# Side-chain swaps in a minibinder against a Brachyspira peptidase A2 domain-containing protein

The target was a peptidase A2 domain-containing protein from Brachyspira, possibly a single domain of the full protein. Its site comprised an exposed strand, a neighbouring patch of aromatic and aliphatic side chains, and the N-terminal segment.

Target sequence: MSIFNKNEQYHFAFRVEYNHIPVELKTKVLIKNKFGVEKEYDAIWDTGATNTAITHKVYQELNLKPIDSCKVRGVNSGIHTVDIVLIDISLSNKVNIKNVRAGVCDIGGCDMLIGMDIIKFGDLAISNKNNKTIFSFAIPPFDNPTDLLEKANKVNKNNGY

Starting 70-residue binder: RFEFEIDDDDEEVRELIDELLDEENNLIIEKPDDDGNRTIIIFDQEEDRIIARIIITRDGRIRRIRIYRI

Here is the predicted structure of the unmutated complex.
């Protein structure tokens, strides 16, 4: 019989603090190939992206090899093939994610796009008080979800509304 | 499907862990803890669920494991 329960779950987490409110949730990430070569890149965390991607620059610099491919339909109705690589990444607070599947396609302004295929395994939060953003991510998600409606209702009630 | 927790290494458990870690469809999250142990969680990316939780001591022994996958 297992003695584990949800209250004993370890949660990996990290935080990034910006001195402004950024347009994009950009973080540093180490991307590693199978031979132990690693390099630091900029990644954008994007809840509007279904799939994680890297640029051809990253692909070439790390001498990555595809493990698969998929067909995608472009905005202009073209069907084309995107190579899929398997990479390991290191995030802040020593959080490591292995076996990330990433499509090779160019994205403007960054080296990597971290999509919902990764984000869905955790809780993502931003807070924008005082013209500064705190971005945090925790994986796996907490048992009690963060519900800003319920928080606001409670605070408003306590303040006489 | 099965669940168990062990405090010591076991050859059959070690082989199962190696299979889980070698499976390319498994997403593996890990970090060293404050004691130098490695805490590992393995997700099945197709089923979107945790299939294993593993603690490996800094000397490489399995201290704790829970496996949910059949």
């Amino acid at each position: 019989m297992s003695i584990f329960n949800k209250n004993e779950q370890y949660h990996f987490a990290f935080r990034v603090e910006y001195n402004h409110i950024p347009v994009e949730l950009k973080t540093k990430v180490l991307i590693k190939n199978k031979f132990g070569v690693e390099k630091e890149y900029d990644a954008i965390w994007d809840t509007g992206a279904t799939n994680t991607a890297i640029t051809h620059k990253v692909y070439q610099e790390l001498n990555l090899k595809p493990i698969d491919s998929c067909k995608v339909r472009g905005v202009n109705s073209g069907i084309h093939t995107v190579d899929i690589v398997l990479i390991d990444i290191s995030l802040s607070n020593k959080v490591n994610i292995k076996n990330v599947r990433a499509g090779v396609c160019d994205i403007g302004g960054c080296d990597m796009l971290i999509g919902m295929d990764i984000i869905k395994f955790g809780d993502l939060a931003i807070s924008n008080k005082n013209n500064k953003t705190i971005f945090s991510f925790a994986i796996p998600p907490f048992d009690n979800p963060t519900d800003l409606l319920e928080k606001a209702n409670k605070v408003n009630k306590n303040n006489g509304y | 499907r099965f669940e168990f927790e062990i405090d010591d290494d076991d050859e059959e458990v070690r082989e199962l862990i190696d299979e889980l870690l070698d499976e390319e469809n498994n997403l593996i999250i890990e970090k060293p803890d404050d004691d130098g142990n490695r805490t590992i969680i393995i997700f099945d990316q197709e089923e979107d669920r945790i299939i294993a939780r593993i603690i490996i001591t800094r000397d490489g022994r399995i201290r704790r494991i829970r496996i949910y996958r059949i």

In the starting model, the binder's second strand paired with the target strand carrying N96 and K98, while its third, fourth and fifth strands covered the adjacent surface. All structures and binding effects here are computational estimates, not confirmed by experiment. Each candidate was built on the best design so far and compared with it, and its swaps were carried forward only where stated. Swaps always refer to binder residues.

## The paired strand and its surroundings

Candidate 1 carried E30→S, D34→G and R64→K, and predicted binding was essentially unchanged. On the second strand, S30 kept the main-chain hydrogen bond to target N96 but gave up the glutamate's packing and salt bridge with target K98. On the fifth, K64 exchanged packing on target F4 for a salt bridge to target E8. Loop position 34 had no stable contact either way.

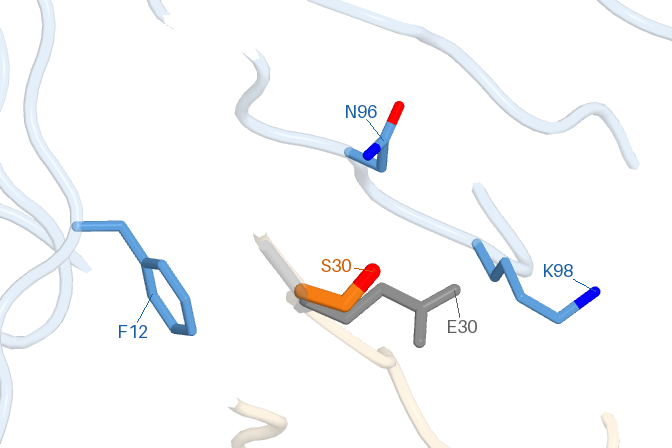
E30→S beside target F12, N96 and K98, with the old side chain gray, the new one orange and target residues blue. Dashes in these pictures mark polar contacts in a single prediction; some don't hold up in repeat predictions, and the text doesn't count them.

Candidate 2 combined E3→Q, L27→N and I28→E, and was predicted to diminish binding sharply. No reliable pose emerged. On the second strand, L27 had nestled among target I97, V100, I118 and F121, and I28 had paired its backbone with target K98; first-strand E3 had made no lasting contact. A polar amide plausibly suited that hydrophobic pocket poorly, although the swaps were not separated.

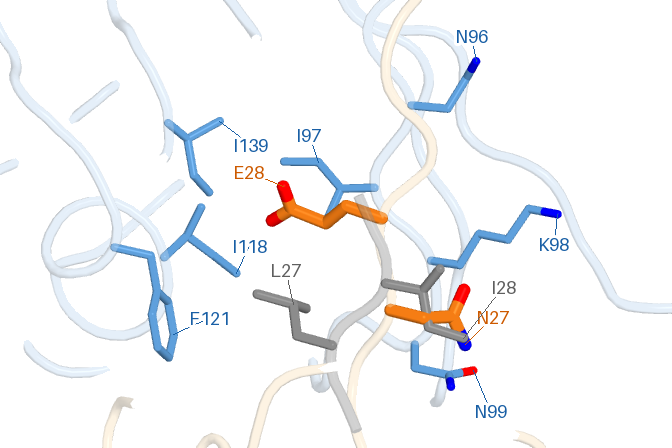
L27→N and I28→E overlaid on the earlier design's pose, near target I97, K98, I118 and F121.

With Q45→E, I50→D and R66→M, candidate 3 was inferior by the score. Loop residue 45 lost its hydrogen bond to the backbone of target N99, as expected if the amide had been the donor. Fourth-strand D50 no longer packed on target P140, and the binder's fifth strand lost its contacts with target F4 at both 64 and 66. Any of these losses could have contributed.

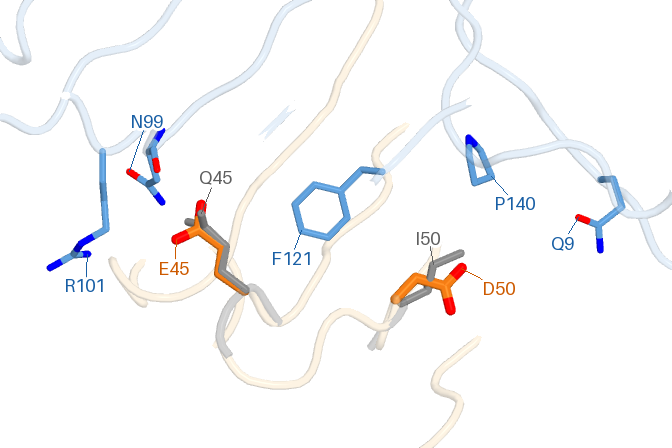
Q45→E and I50→D with target N99, R101, F121 and P140.

Candidate 4 introduced E5→H, L27→V and R53→Q, and predicted binding was weaker. V27 reached only target F121, suggesting that valine, though hydrophobic, was too short for the pocket. Loop residue H5 lay against target S2 and I3 instead of F4, and fourth-strand Q53 replaced a hydrogen bond to target Q9 with packing on target F4 and Q9. Binder Q45 also lost its hydrogen bond.

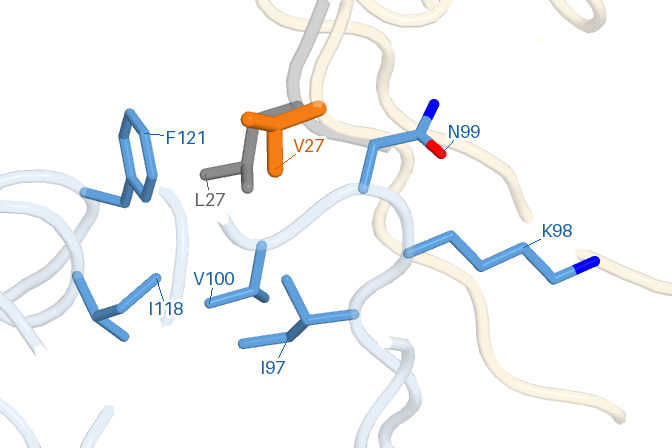
L27→V among target I97, V100, I118 and F121.

## The hydrophobic patch and nearby loops

D22→E and I41→V, in candidate 5, left the score about level. Position 22, in the helix, stayed clear of the target. On the third strand, V41 still rested on target F12 but no longer reached target P140, so a slightly smaller nonpolar side chain appeared sufficient.

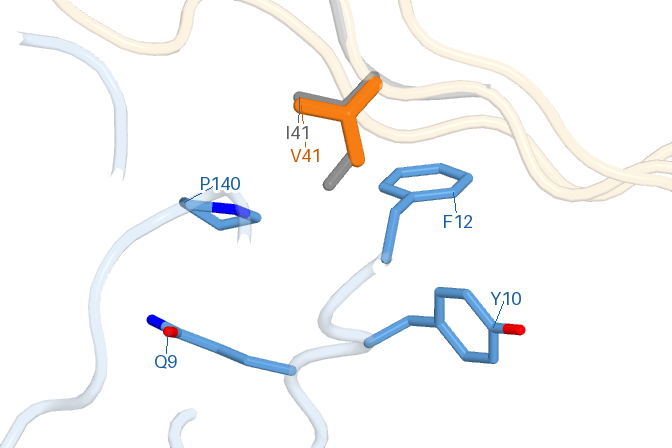
I41→V near target Y10, F12 and P140.

Candidate 6, with E23→L and N26→G, was predicted to diminish binding. Loop residue 23 lost its backbone hydrogen bond to target N99, whereas G26, on the second strand, kept its own. Packing also disappeared between binder E24 and target L86, binder I50 and target P140, and binder R64 and target F4. Glycine's flexibility may have loosened the approach to the paired strand.

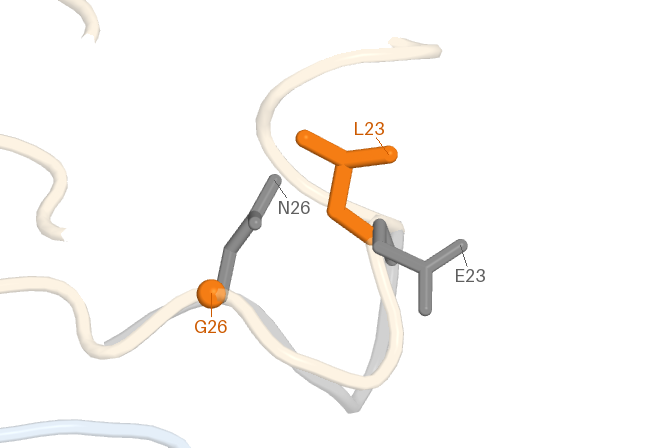
N26→G and E23→L, with no target residue near enough to be drawn.

Candidate 7 made the swaps I29→T, I41→E and F43→Y, and predicted binding was far weaker. Second-strand T29 retained target F12 but lost I97 and I139. On the third strand, E41 lost target P140 and Y43 lost target F121. Packing by binder D48, I50 and R64 also lapsed, while binder F2 picked up target F4. Each swap brought polar atoms to a nonpolar surface, where shedding water probably went unrewarded.

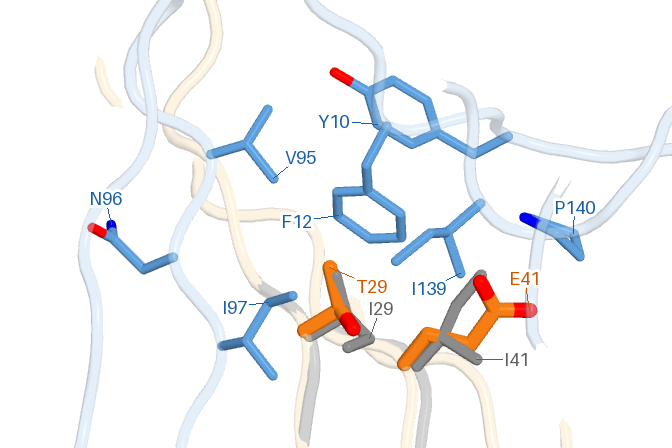
I29→T and I41→E facing target F12, I97, I139 and P140.

For candidate 8, I41→V and Q45→K made little difference to the score. V41 again kept target F12 and released P140. In the loop, K45 preserved the hydrogen bond to the backbone of target N99; lysine, like glutamine and unlike glutamate, can donate to a carbonyl. Binder K31 gained a hydrogen bond to target N93, and binder R64 slipped off target F4.

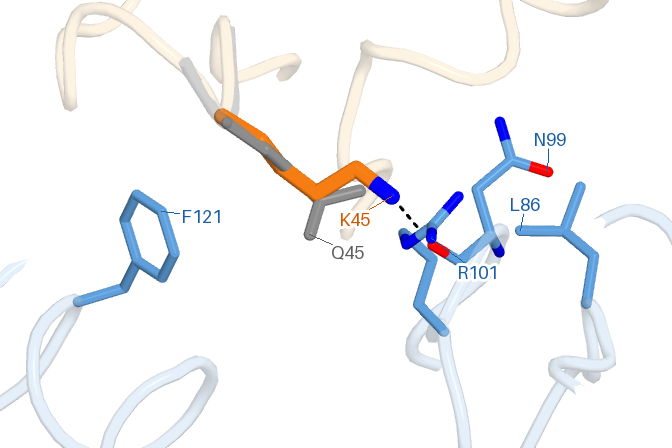
Q45→K near target L86, N99, R101 and F121.

Candidate 9, bearing I41→T, F43→R and D48→H, was greatly inferior by the score. T41 held only target F12. R43 merely grazed target F121 and P140, where phenylalanine had packed on target F121 and I139. Fourth-strand H48 touched target K120 and F121, but offered K120 a hydrogen bond in place of a salt bridge. Binder L27, E30 and I50 lost packing too. As in candidate 7, polarity on this face of the third strand was a likely liability.

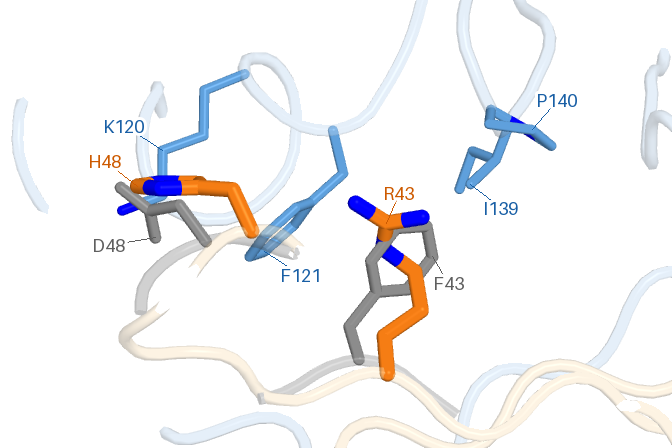
D48→H and F43→R beside target K120, F121, I139 and P140.

## Around target Y10 and F12

Candidate 10 carried E30→R, K31→E and R53→T, and predicted binding was weaker. R30 maintained the strand pairing but set a positive charge beside target K98, ending the salt bridge. Its neighbour E31 kept target F12 and lost N93 and K94, while the short T53 scarcely reached target Q9. Since S30 had been tolerated, the missing salt bridge alone seemed an unlikely explanation.

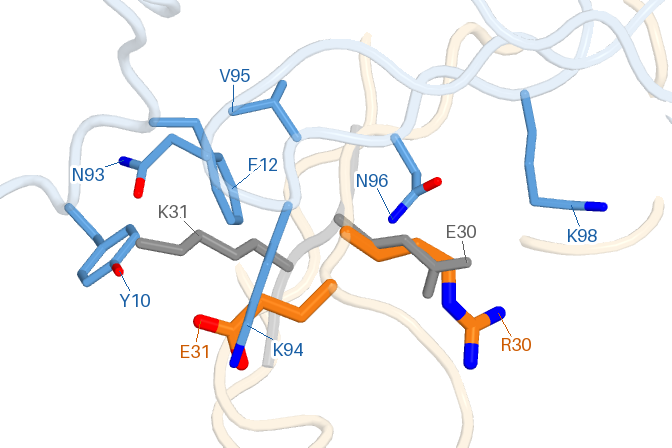
E30→R and K31→E with target F12, N93, K94, N96 and K98.

Candidate 11 paired N25→D with T39→R and was predicted to boost binding. Loop position 25 only brushed target R101 before and after, though aspartate complemented its charge. Third-strand R39 packed on target Y10 and F12, as threonine had. Around it, target Y10 gained a hydrogen bond from the backbone of binder I40 and contacts with binder I41 and R53, while binder I50 left target P140. The longer side chain may have helped settle Y10 against the sheet, but neither swap was tested alone. Both were carried forward in the new best design so far.

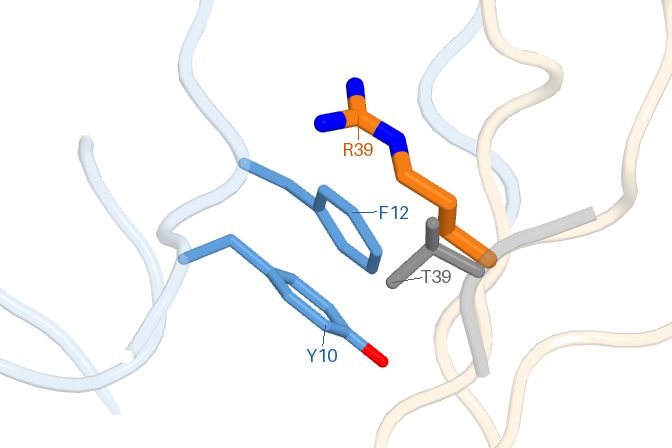
T39→R against target Y10 and F12.

E3→K and R39→K gave candidate 12 much the same predicted binding. K39 packed on the same two target rings, suggesting that a long, positively charged side chain served without arginine's particular head group. On the first strand, K3 lost the glutamate's faint contact with target I3.

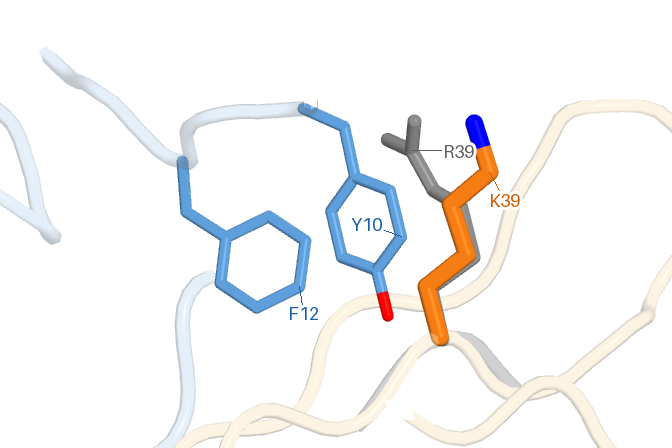
R39→K against target Y10 and F12.

Candidate 13, with E3→D, I29→V and I65→A, was superior by the score. Second-strand V29 retained target F12, I97 and I139, unlike the similarly sized but polar threonine. Neither first-strand D3 nor fifth-strand A65 made a stable contact. Binder I50 regained target P140, and binder E30 stopped packing on target K98 but kept the salt bridge. These small shifts did not clearly explain the gain. The candidate became the best design so far, and all three swaps were retained.

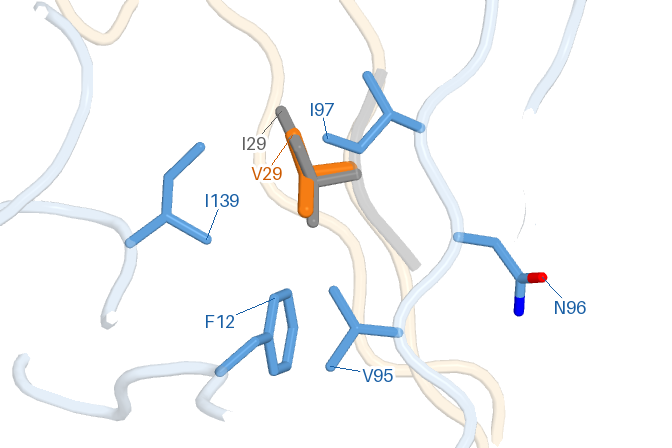
I29→V among target F12, V95, I97 and I139.

## Across the binder's sheet and its edges

In candidate 14, D44→I, R49→M and R66→K were predicted to diminish binding. Third-strand position 44 only skimmed target F121 in both forms, and fourth-strand M49 lost an equally slight contact with it. Fifth-strand K66 packed on target F4, where arginine had just touched target N5. The contacts offered no clear reason for the decline.

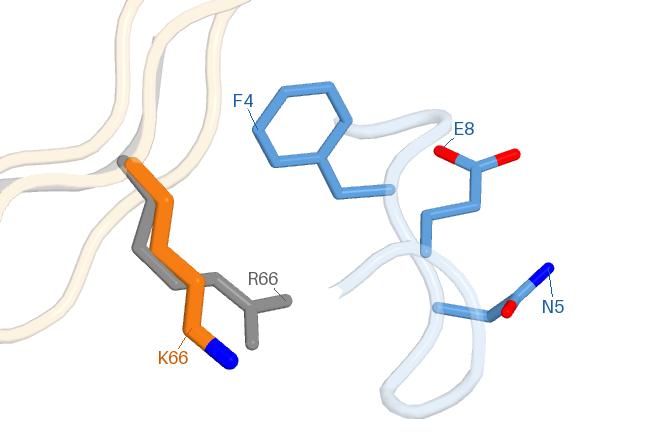
R66→K near target F4, N5 and E8.

Predicted binding was much weaker for candidate 15, which carried L27→T and I54→E. Like valine, T27 kept only target F121, leaving the rest of the pocket unfilled. Fourth-strand position 54 stayed marginal, near target Q9 and Y10. Binder I40 and I41 lost target Y10, and binder E30 lost its salt bridge. New packing on target K98 and a salt bridge from binder R1 to target D143 evidently did not compensate. Every candidate that replaced L27 had fared worse, although always with other swaps present.

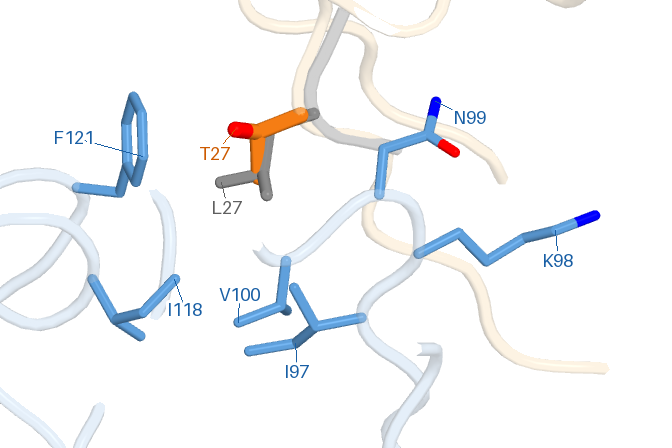
L27→T among target I97, V100, I118 and F121.

Candidate 16 combined E23→N and E30→S, with no appreciable change in the score. Loop residue N23 kept the backbone hydrogen bond to target N99 that leucine had lost. S30 again preserved the pairing with target N96 without the salt bridge. Binder R38 was also no longer close to target K98, and relief of that repulsion may have offset the loss.

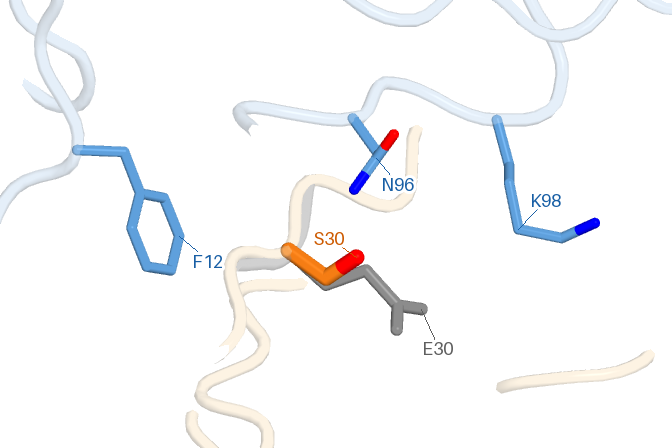
E30→S beside target F12, N96 and K98.

With E30→S, D44→S and R64→K, candidate 17 was predicted to bind about equally well. S30 behaved as before, and S44 remained at the fringe of target F121. K64 packed on target I3 and F4, hydrogen-bonded to the backbone of I3 and formed a salt bridge with target E8; binder I55 also reached target F4. These additional contacts with the target's N-terminal segment brought no net benefit.

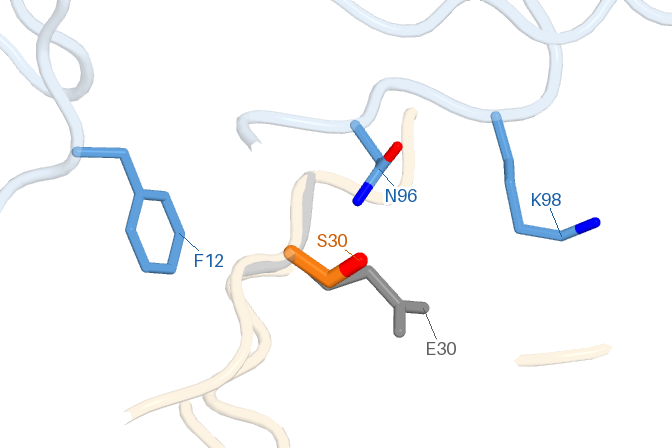
E30→S with target F12, N96 and K98 drawn alongside.

Candidate 18 introduced I28→R, R53→E and R66→E, and was far inferior by the score. The pose shifted, and none of the new residues held a stable contact. Position 28 lost its main-chain pairing with target K98, and position 53 lost its packing on target Q9 and hydrogen bond to the backbone of target Y10. Position 66 had only brushed target N5. The salt bridge of binder E30 and hydrogen bond of binder I40 also vanished. Glutamate's inability to donate a side-chain hydrogen bond at 53, and disturbed strand pairing at 28, were both plausible causes.

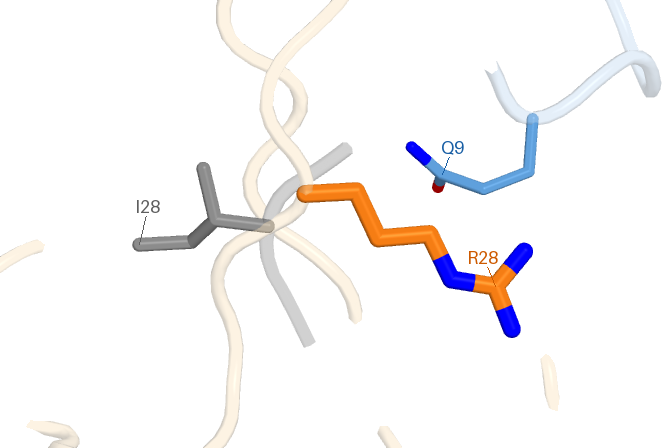
I28→R near target Q9, with the earlier binder overlaid on this candidate's pose.

R63→K and Y68→W, in candidate 19, left predicted binding effectively the same. Neither position, on the fifth strand and the following loop respectively, engaged the target before or after. Binder Q45 lost its hydrogen bond to target N99 without evident cost.

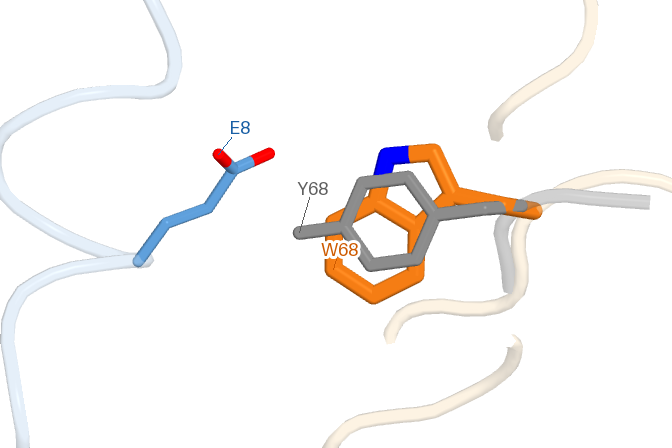
Y68→W near target E8.

## The interface as a whole

Candidate 13 was the best design overall, differing from the start by E3→D, N25→D, I29→V, T39→R and I65→A. Its predicted binding was much stronger than the starting design's, and its interface was modelled with confidence.

Final binder sequence: RFDFEIDDDDEEVRELIDELLDEEDNLIVEKPDDDGNRRIIIFDQEEDRIIARIIITRDGRIRRARIYRI

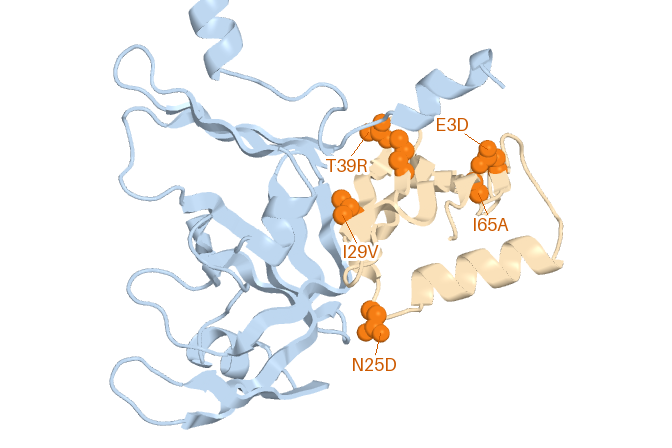
The final complex, with the target pale blue, the binder pale orange and side chains that differ from the start as orange spheres.

Because swaps came in groups, the preferences of single positions remained inferences. The predictions favored a binder strand paired with target N96 and K98, with backbone hydrogen bonds to target N99 at its entry. Nonpolar binder side chains appeared to carry the interface: leucine at 27 for the pocket of target I97, V100, I118 and F121; valine or isoleucine at 29 and 41 over target F12; and phenylalanine at 43 against target F121 and I139.

Around this core, the predictions favored arginine or lysine at binder position 39 across target Y10 and F12, and retention of binder K31, D48, I50 and R53. The salt bridge from binder E30 seemed dispensable, and extra contacts with the target's N-terminus added little. They argued against shorter or polar residues at binder position 27, polar or charged ones at 29, 41 and 43, and charged replacements for I28.